Side-chain changes in a nanobody modeled against a DUF1893 domain-containing protein

The target was a DUF1893 domain-containing protein from Bacillota.

Target sequence: MESLMKILKEEHLSCIVSQNNHIYKEKADGIRPILTLLDKGVLKDAQIADKVIGKAAAMMLVFGGIKEVHAGVISEPALHFLQAHHILVHYELLVPNIINRKKDGICPMETCVLHIDDMELAYHKLVHLLAQMTK

Starting nanobody, numbered sequentially along the chain: QVQLVESGGGLVQAGGSLRLSCAASGFNSGIGIVYWYRQAPGKEREWVAAIYLYDGTTEYADSVKGRFTISRDNAKNTVYLQMNSLKPEDTAVYYCYVKLFNGYWGQGTQVTVSA

In silico complex, binder last:
Amino acid sequence: MESLMKILKEEHLSCIVSQNNHIYKEKADGIRPILTLLDKGVLKDAQIADKVIGKAAAMMLVFGGIKEVHAGVISEPALHFLQAHHILVHYELLVPNIINRKKDGICPMETCVLHIDDMELAYHKLVHLLAQMTK
Amino acid sequence: QVQLVESGGGLVQAGGSLRLSCAASGFNSGIGIVYWYRQAPGKEREWVAAIYLYDGTTEYADSVKGRFTISRDNAKNTVYLQMNSLKPEDTAVYYCYVKLFNGYWGQGTQVTVSA
Repeated sequence: MESLMKILKEEHLSCIVSQNNHIYKEKADGIRPILTLLDKGVLKDAQIADKVIGKAAAMMLVFGGIKEVHAGVISEPALHFLQAHHILVHYELLVPNIINRKKDGICPMETCVLHIDDMELAYHKLVHLLAQMTK
Repeated sequence: QVQLVESGGGLVQAGGSLRLSCAASGFNSGIGIVYWYRQAPGKEREWVAAIYLYDGTTEYADSVKGRFTISRDNAKNTVYLQMNSLKPEDTAVYYCYVKLFNGYWGQGTQVTVSA
């Protein structure tokens, strides 16, 4: 079987999830695809390959019941969070933090959850922040 | 796929009771907000009640406060609307709406309250 990371790269996806032999593919960047998959219960007992994983994404993956994570780029806070929850993690590049698109600071999603360990609280803060950004 | 199925609607005399159910599948039932809305013929859809799944907080529209109770059974992934002291003006199609990151509507169930 072709690896999820290989498919991710060949099809230019941001995210691909395998749950019970069903494949879910996403091209949109950011945390929105992960939150949509969380809605659907698709993360439970699943494997994911994702281009870039920060702590916000990692928290939502654990909250959704993920079993195994393959990251292109992963931040140190994300890796530590996944390891603390006993998630099997593979990555190509480890970075200190996920940087915003302007490269002048840390991504707003990462700042939002930086000092949070409660996944349910993180979920509500992230959803609220994303709603503010679209208004 | 997220699916919501309402049931429990029907015909009842004024003063009677009905219990509506919203059975959900294909989503994480520990998060989000579940709403009941209703729409009477020729009127706009209006909010009736809400339950916040993460802490159990409930809210009610003034028109139903004291008569309707929203509750949940997490084991069955189902939300209920207990409707007591029904009035003819409660006649409507009742819809379940689940707000997670995205929003999802059920197909509705008819409630008819005869005088």

All structures and effects on binding described here were computed predictions, not measurements.

When the first trial modeled F101L and N102R in the binder's CDR3, the complex was predicted to be greatly destabilized. F101 had rested against the target's R32, L35, V127 and L130, while N102 had hydrogen-bonded to the target's T36 and D39. The variant could not be placed reliably. Leucine offers less surface than phenylalanine, and arginine may have been repelled by the target's R32, but the two effects could not be separated. The starting design remained the baseline.

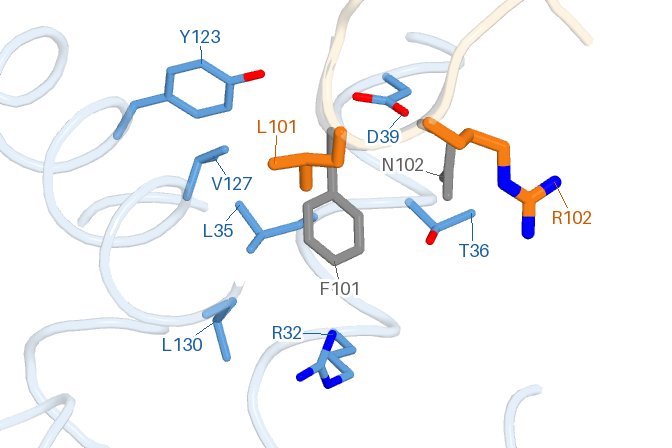
F101L and N102R laid onto the earlier pose near target R32, L35, T36 and D39, with old side chains gray, new ones orange and target residues blue. Here and below, any dashes link polar atoms that lie close in one sampled model; a bond that most other predictions lack is treated as absent in the text.

After K99D and F101V, both in CDR3, the binder was expected to bind far more loosely, and the pair was dropped. K99 had made no lasting contact with the target, so reversing its charge removed no evident interaction. Valine gave up the ring that had reached the target's V127 and L130, although without a dependable model neither change could be blamed alone.

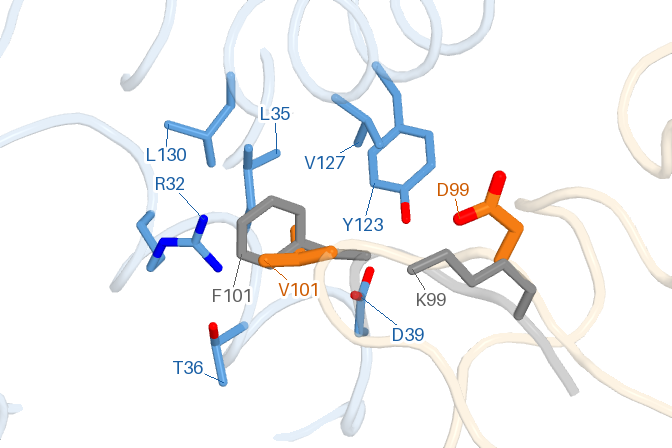
F101V and K99D, with target R32, L35, V127 and L130.

The third trial combined Y52F in CDR2 with F101V, and recognition of the target was predicted to deteriorate sharply. Y52 had no consistent target contact in the baseline, and phenylalanine removed only its hydroxyl group. The loss of the ring at 101 was common to this trial and the previous one, making it a suspect, though it had not been tested alone. The pose was uncertain, and the baseline stood.

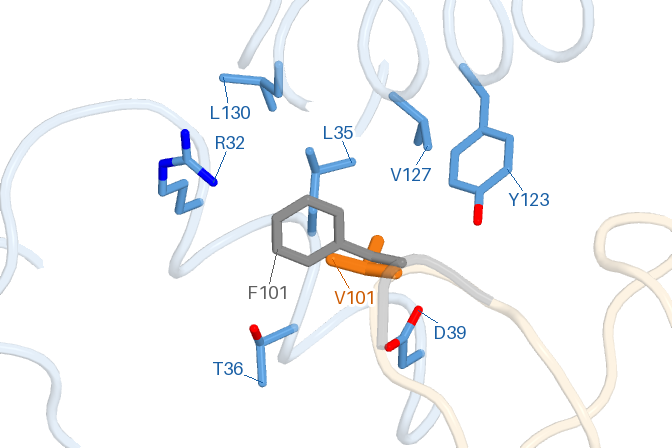
F101V laid onto the earlier pose near target R32, L35, V127 and L130.

The mutant carrying G26H in CDR1 and L100N in CDR3 was classified as strongly affinity-reducing in the prediction and was set aside. G26 had only grazed the target's D39, K40 and G41, whereas L100 had lain against D39. No reliable complex emerged. Histidine may have crowded a place that suited glycine, or asparagine may have been a poor substitute for leucine's nonpolar surface.

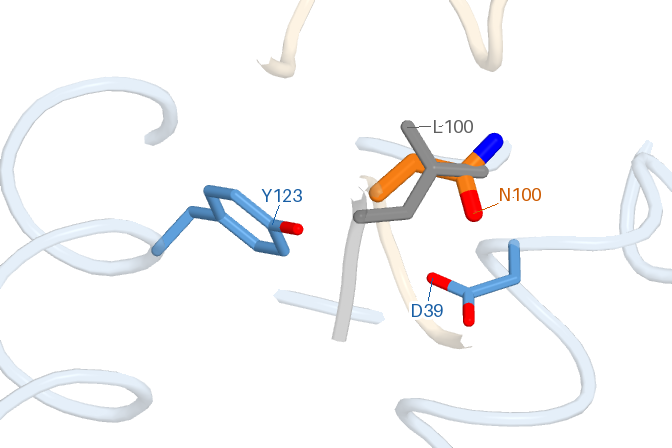
L100N laid onto the earlier pose near target D39 and Y123.

Modeling L100R with F101W gave a complex that was predicted to be less stable, though the setback was smaller than the preceding ones. Arginine could in principle have paired with the target's D39, and tryptophan kept an aromatic ring near the target's L35, V127 and L130. Neither interaction could be established because the binder's position was uncertain. The larger side chains may have been hard to accommodate, and neither was kept.

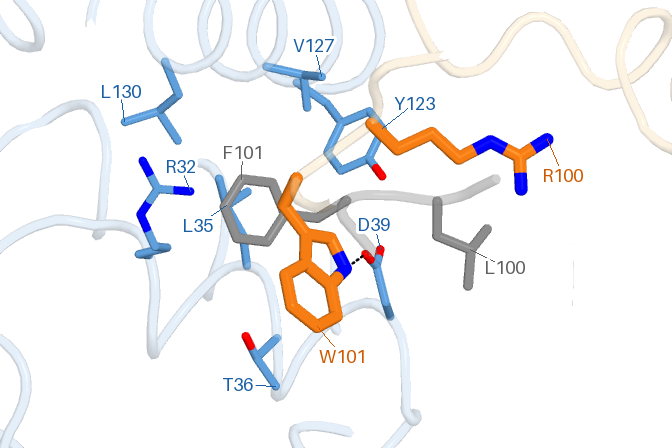
F101W and L100R, with target L35, D39, V127 and L130.

With D55S in CDR2 and F101V in CDR3, the binder was predicted to bind more tightly, and this design became the baseline. D55 had made no stable target contact, but S55 hydrogen-bonded to the target's E120 through both backbone and side chain. Replacing an acid with a hydroxyl plausibly relieved repulsion from that glutamate. V101 sat against the target's L35 and D39 and kept a backbone hydrogen bond to D39, while giving up phenylalanine's contacts with R32, Y123, V127 and L130.

The pose also shifted. The binder's N102 lost its hydrogen bonds to the target's T36 and D39, while the binder's N28 gained one to the backbone of target L38 and settled against D39 and G41. Because F101V had twice fared poorly with other partners, its value seemed to depend on context, perhaps on serine allowing CDR2 to approach E120.

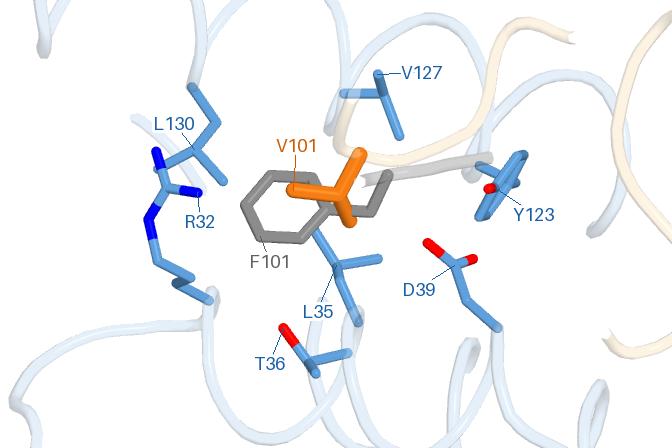
F101V, with target L35, D39, V127 and L130.

Were S55A and L100D introduced into this baseline, the prediction indicated, recognition would deteriorate severely. Alanine lacked the hydroxyl with which S55 had bonded to the target's E120, and aspartate put a negative charge where L100 had touched the target's D39. Either could explain why no convincing pose was found, and both were discarded.

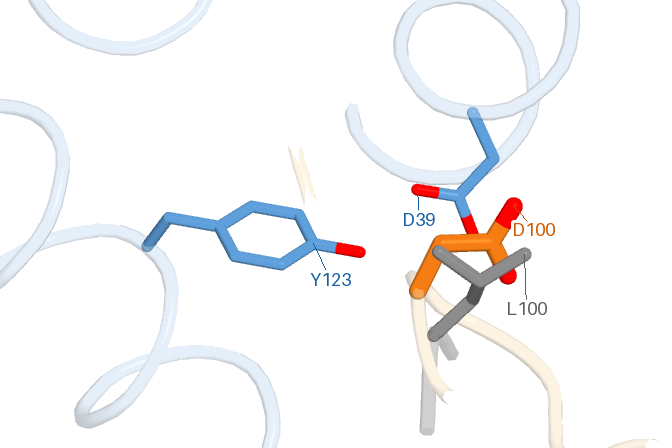
L100D laid onto the earlier pose near target D39 and Y123.

The next mutant, Y52L with L53T in CDR2, was classed as likely to reduce affinity greatly and was not retained. In the shifted pose, Y52 lay against the target's E120 and H124, while L53 only brushed E120. The variant's placement was unresolved. Leucine may have failed to replace the flat tyrosine ring, although a contribution from threonine could not be excluded.

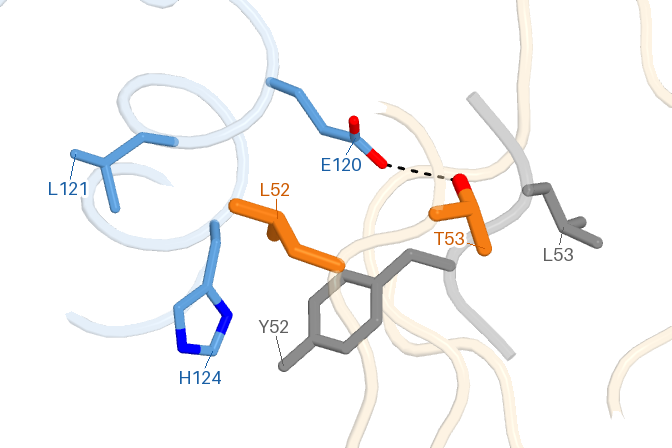
Y52L and L53T, with target E120, L121 and H124.

When I33S in CDR1 was modeled with Y52H, the computed complex was heavily destabilized, leaving the baseline unchanged. Both original residues had pressed against the target's H124, and Y52 also against E120. The new contacts could not be determined, but two smaller, more polar side chains probably covered this part of the target less well.

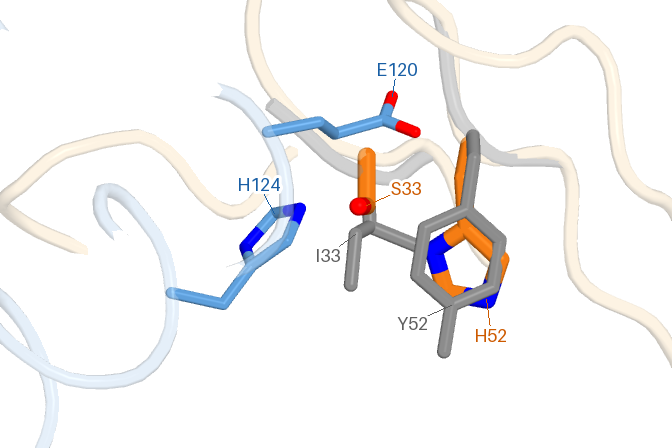
Y52H and I33S laid onto the earlier pose near target E120 and H124.

Following L53V and N102G, much looser binding was predicted, and neither change was kept. The binder's L53 had only marginal contact with the target's E120, as did N102 with the target's R32. Such light contacts did not explain the size of the loss or the lack of a trustworthy pose. Altered loop shape or flexibility was one possibility.

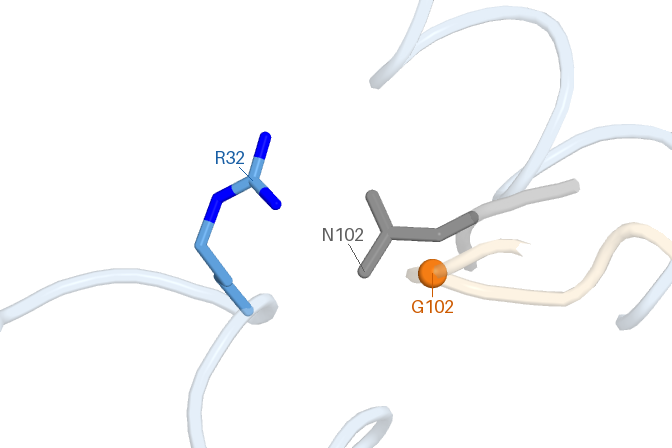
N102G, with target R32.

Recognition was predicted to improve with I31V in CDR1 and N102E in CDR3, and both entered the baseline. V31 preserved isoleucine's contacts with the target's L38, F63 and Y123, losing only that with D39. E102 formed a salt bridge with the target's R32, which asparagine had scarcely reached. This charge pairing was the more obvious explanation for the gain, though the changes were not tested separately.

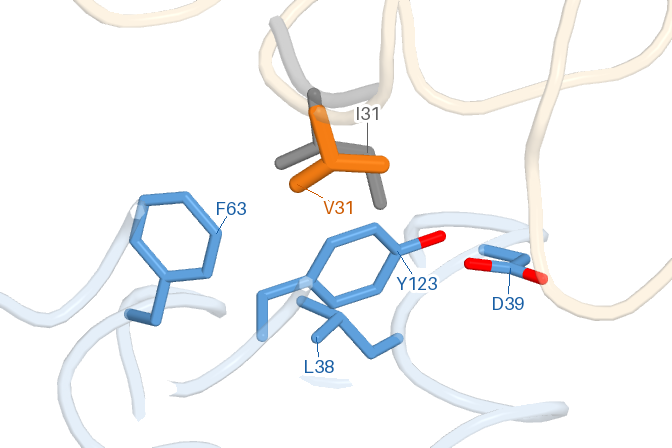
I31V, with target L38, D39, F63 and Y123.

For the mutant combining S55G and V101I, the computed classification was strongly affinity-reducing, so the baseline was retained. Glycine removed the serine hydroxyl that had bonded to the target's E120. Isoleucine added a methylene group where V101 had fitted against the target's L35 and D39. The model gave no secure placement, and either the lost bond or the added bulk could have been responsible.

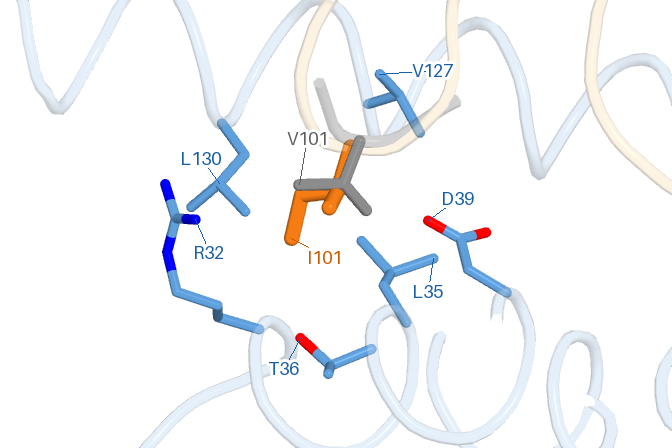
V101I, with target R32, L35, T36 and D39.

When V101I was instead modeled with V31T, predicted stability again fell steeply, and the pair was rejected. Threonine resembles valine in shape but brought a hydroxyl to the largely nonpolar patch of target L38, F63 and Y123. With the pose again uncertain, the recurrence of V101I suggested a close fit at 101 in this baseline. Both partner changes, however, had plausible costs of their own.

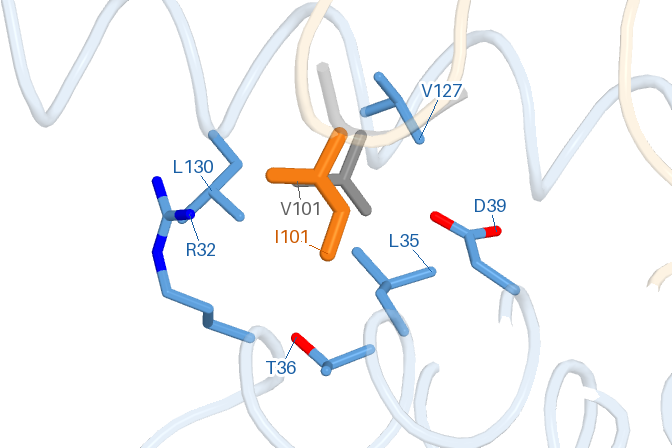
V101I, with target L35, D39, V127 and L130.

After Y52I and Y54D in CDR2, the binder was expected to hold the target far more weakly, and the baseline stayed in place. Y52 had covered the target's E120 and H124, while Y54 had leaned on the target's F63 and E120 and made a backbone hydrogen bond to E120. The variant had no well-defined pose. Losing both rings while bringing an acid near E120 was a likely cause.

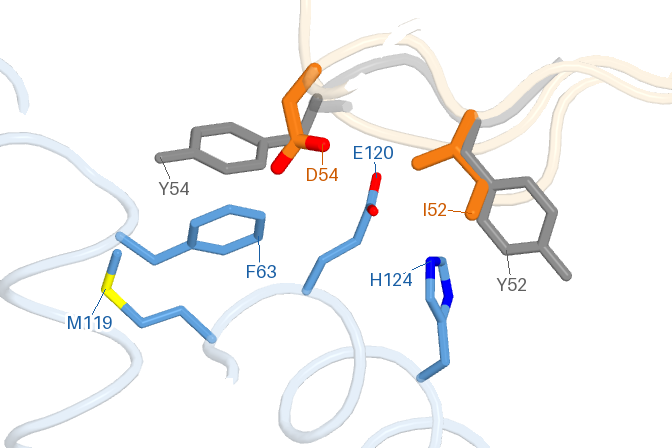
Y52I and Y54D laid onto the earlier pose near target F63, E120 and H124.

Making S29P and G30N in CDR1 was predicted to improve recognition, and both changes were carried forward. Neither serine nor proline at 29 touched the target consistently, and asparagine at 30 only skimmed the target's F63, as glycine had. The contacts therefore did not explain the gain. Adding proline and removing glycine both restrict a backbone, which may have steadied the loop between the binder's N28 and V31.

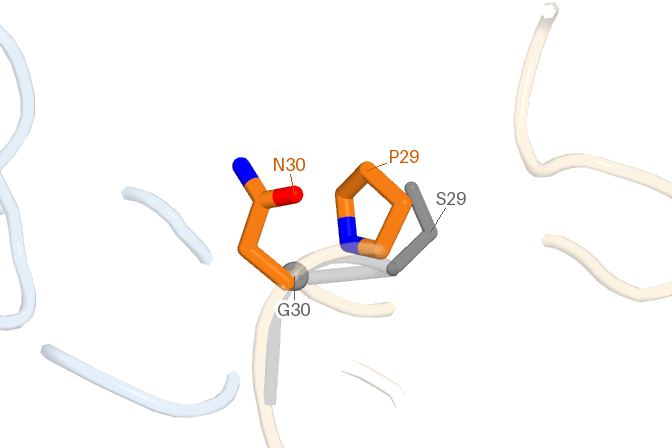
G30N and S29P, with no target residue close enough to be drawn.

The mutant bearing F27S in CDR1 and Y52D in CDR2 was predicted to be strongly affinity-reducing and was not adopted. F27 had made only glancing contact with the target's D39, though its ring may have supported the loop. Aspartate at 52 replaced the ring against the target's E120 and H124 with a charge likely to repel E120. No credible pose was available to distinguish these explanations.

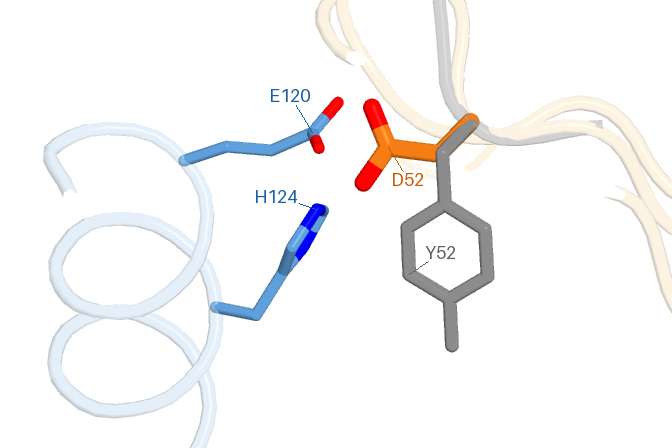
Y52D laid onto the earlier pose near target E120 and H124.

The best design overall carried S29P, G30N, I31V, D55S, F101V and N102E. Its interface was modeled with confidence, and it was predicted to bind far better than the starting nanobody.

Final sequence: QVQLVESGGGLVQAGGSLRLSCAASGFNPNVGIVYWYRQAPGKEREWVAAIYLYSGTTEYADSVKGRFTISRDNAKNTVYLQMNSLKPEDTAVYYCYVKLVEGYWGQGTQVTVSA

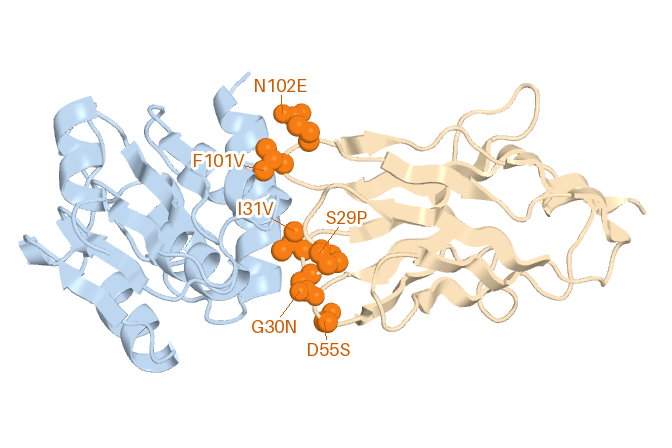
The whole final complex, with the target pale blue, the binder pale orange and the side chains that differ from the start shown as orange spheres.

Taken together, the predictions favored a binder that engaged this mostly helical site with all three loops. Around the target's L35, L38 and D39, they favored hydrogen bonds from the binder's N28, leucine at 100 and a compact valine at 101, the last only in designs that also had S55. The target's R32 suited an acid at binder position 102, and its L38, F63 and Y123 suited a small nonpolar residue at 31. Along the target's E120 and H124, the preferred arrangement was isoleucine at binder position 33, tyrosines at 52 and 54, and a serine hydroxyl at 55. Proline and asparagine at 29 and 30 were favored together despite little direct contact.

The predictions argued against acids facing the target's D39 or E120, arginine near its R32, polar replacements at binder positions 31, 33 and 100, loss of the CDR2 tyrosines, and enlargement of V101. Since every trial made two changes, these preferences remained inferences about combinations rather than isolated effects of single residues.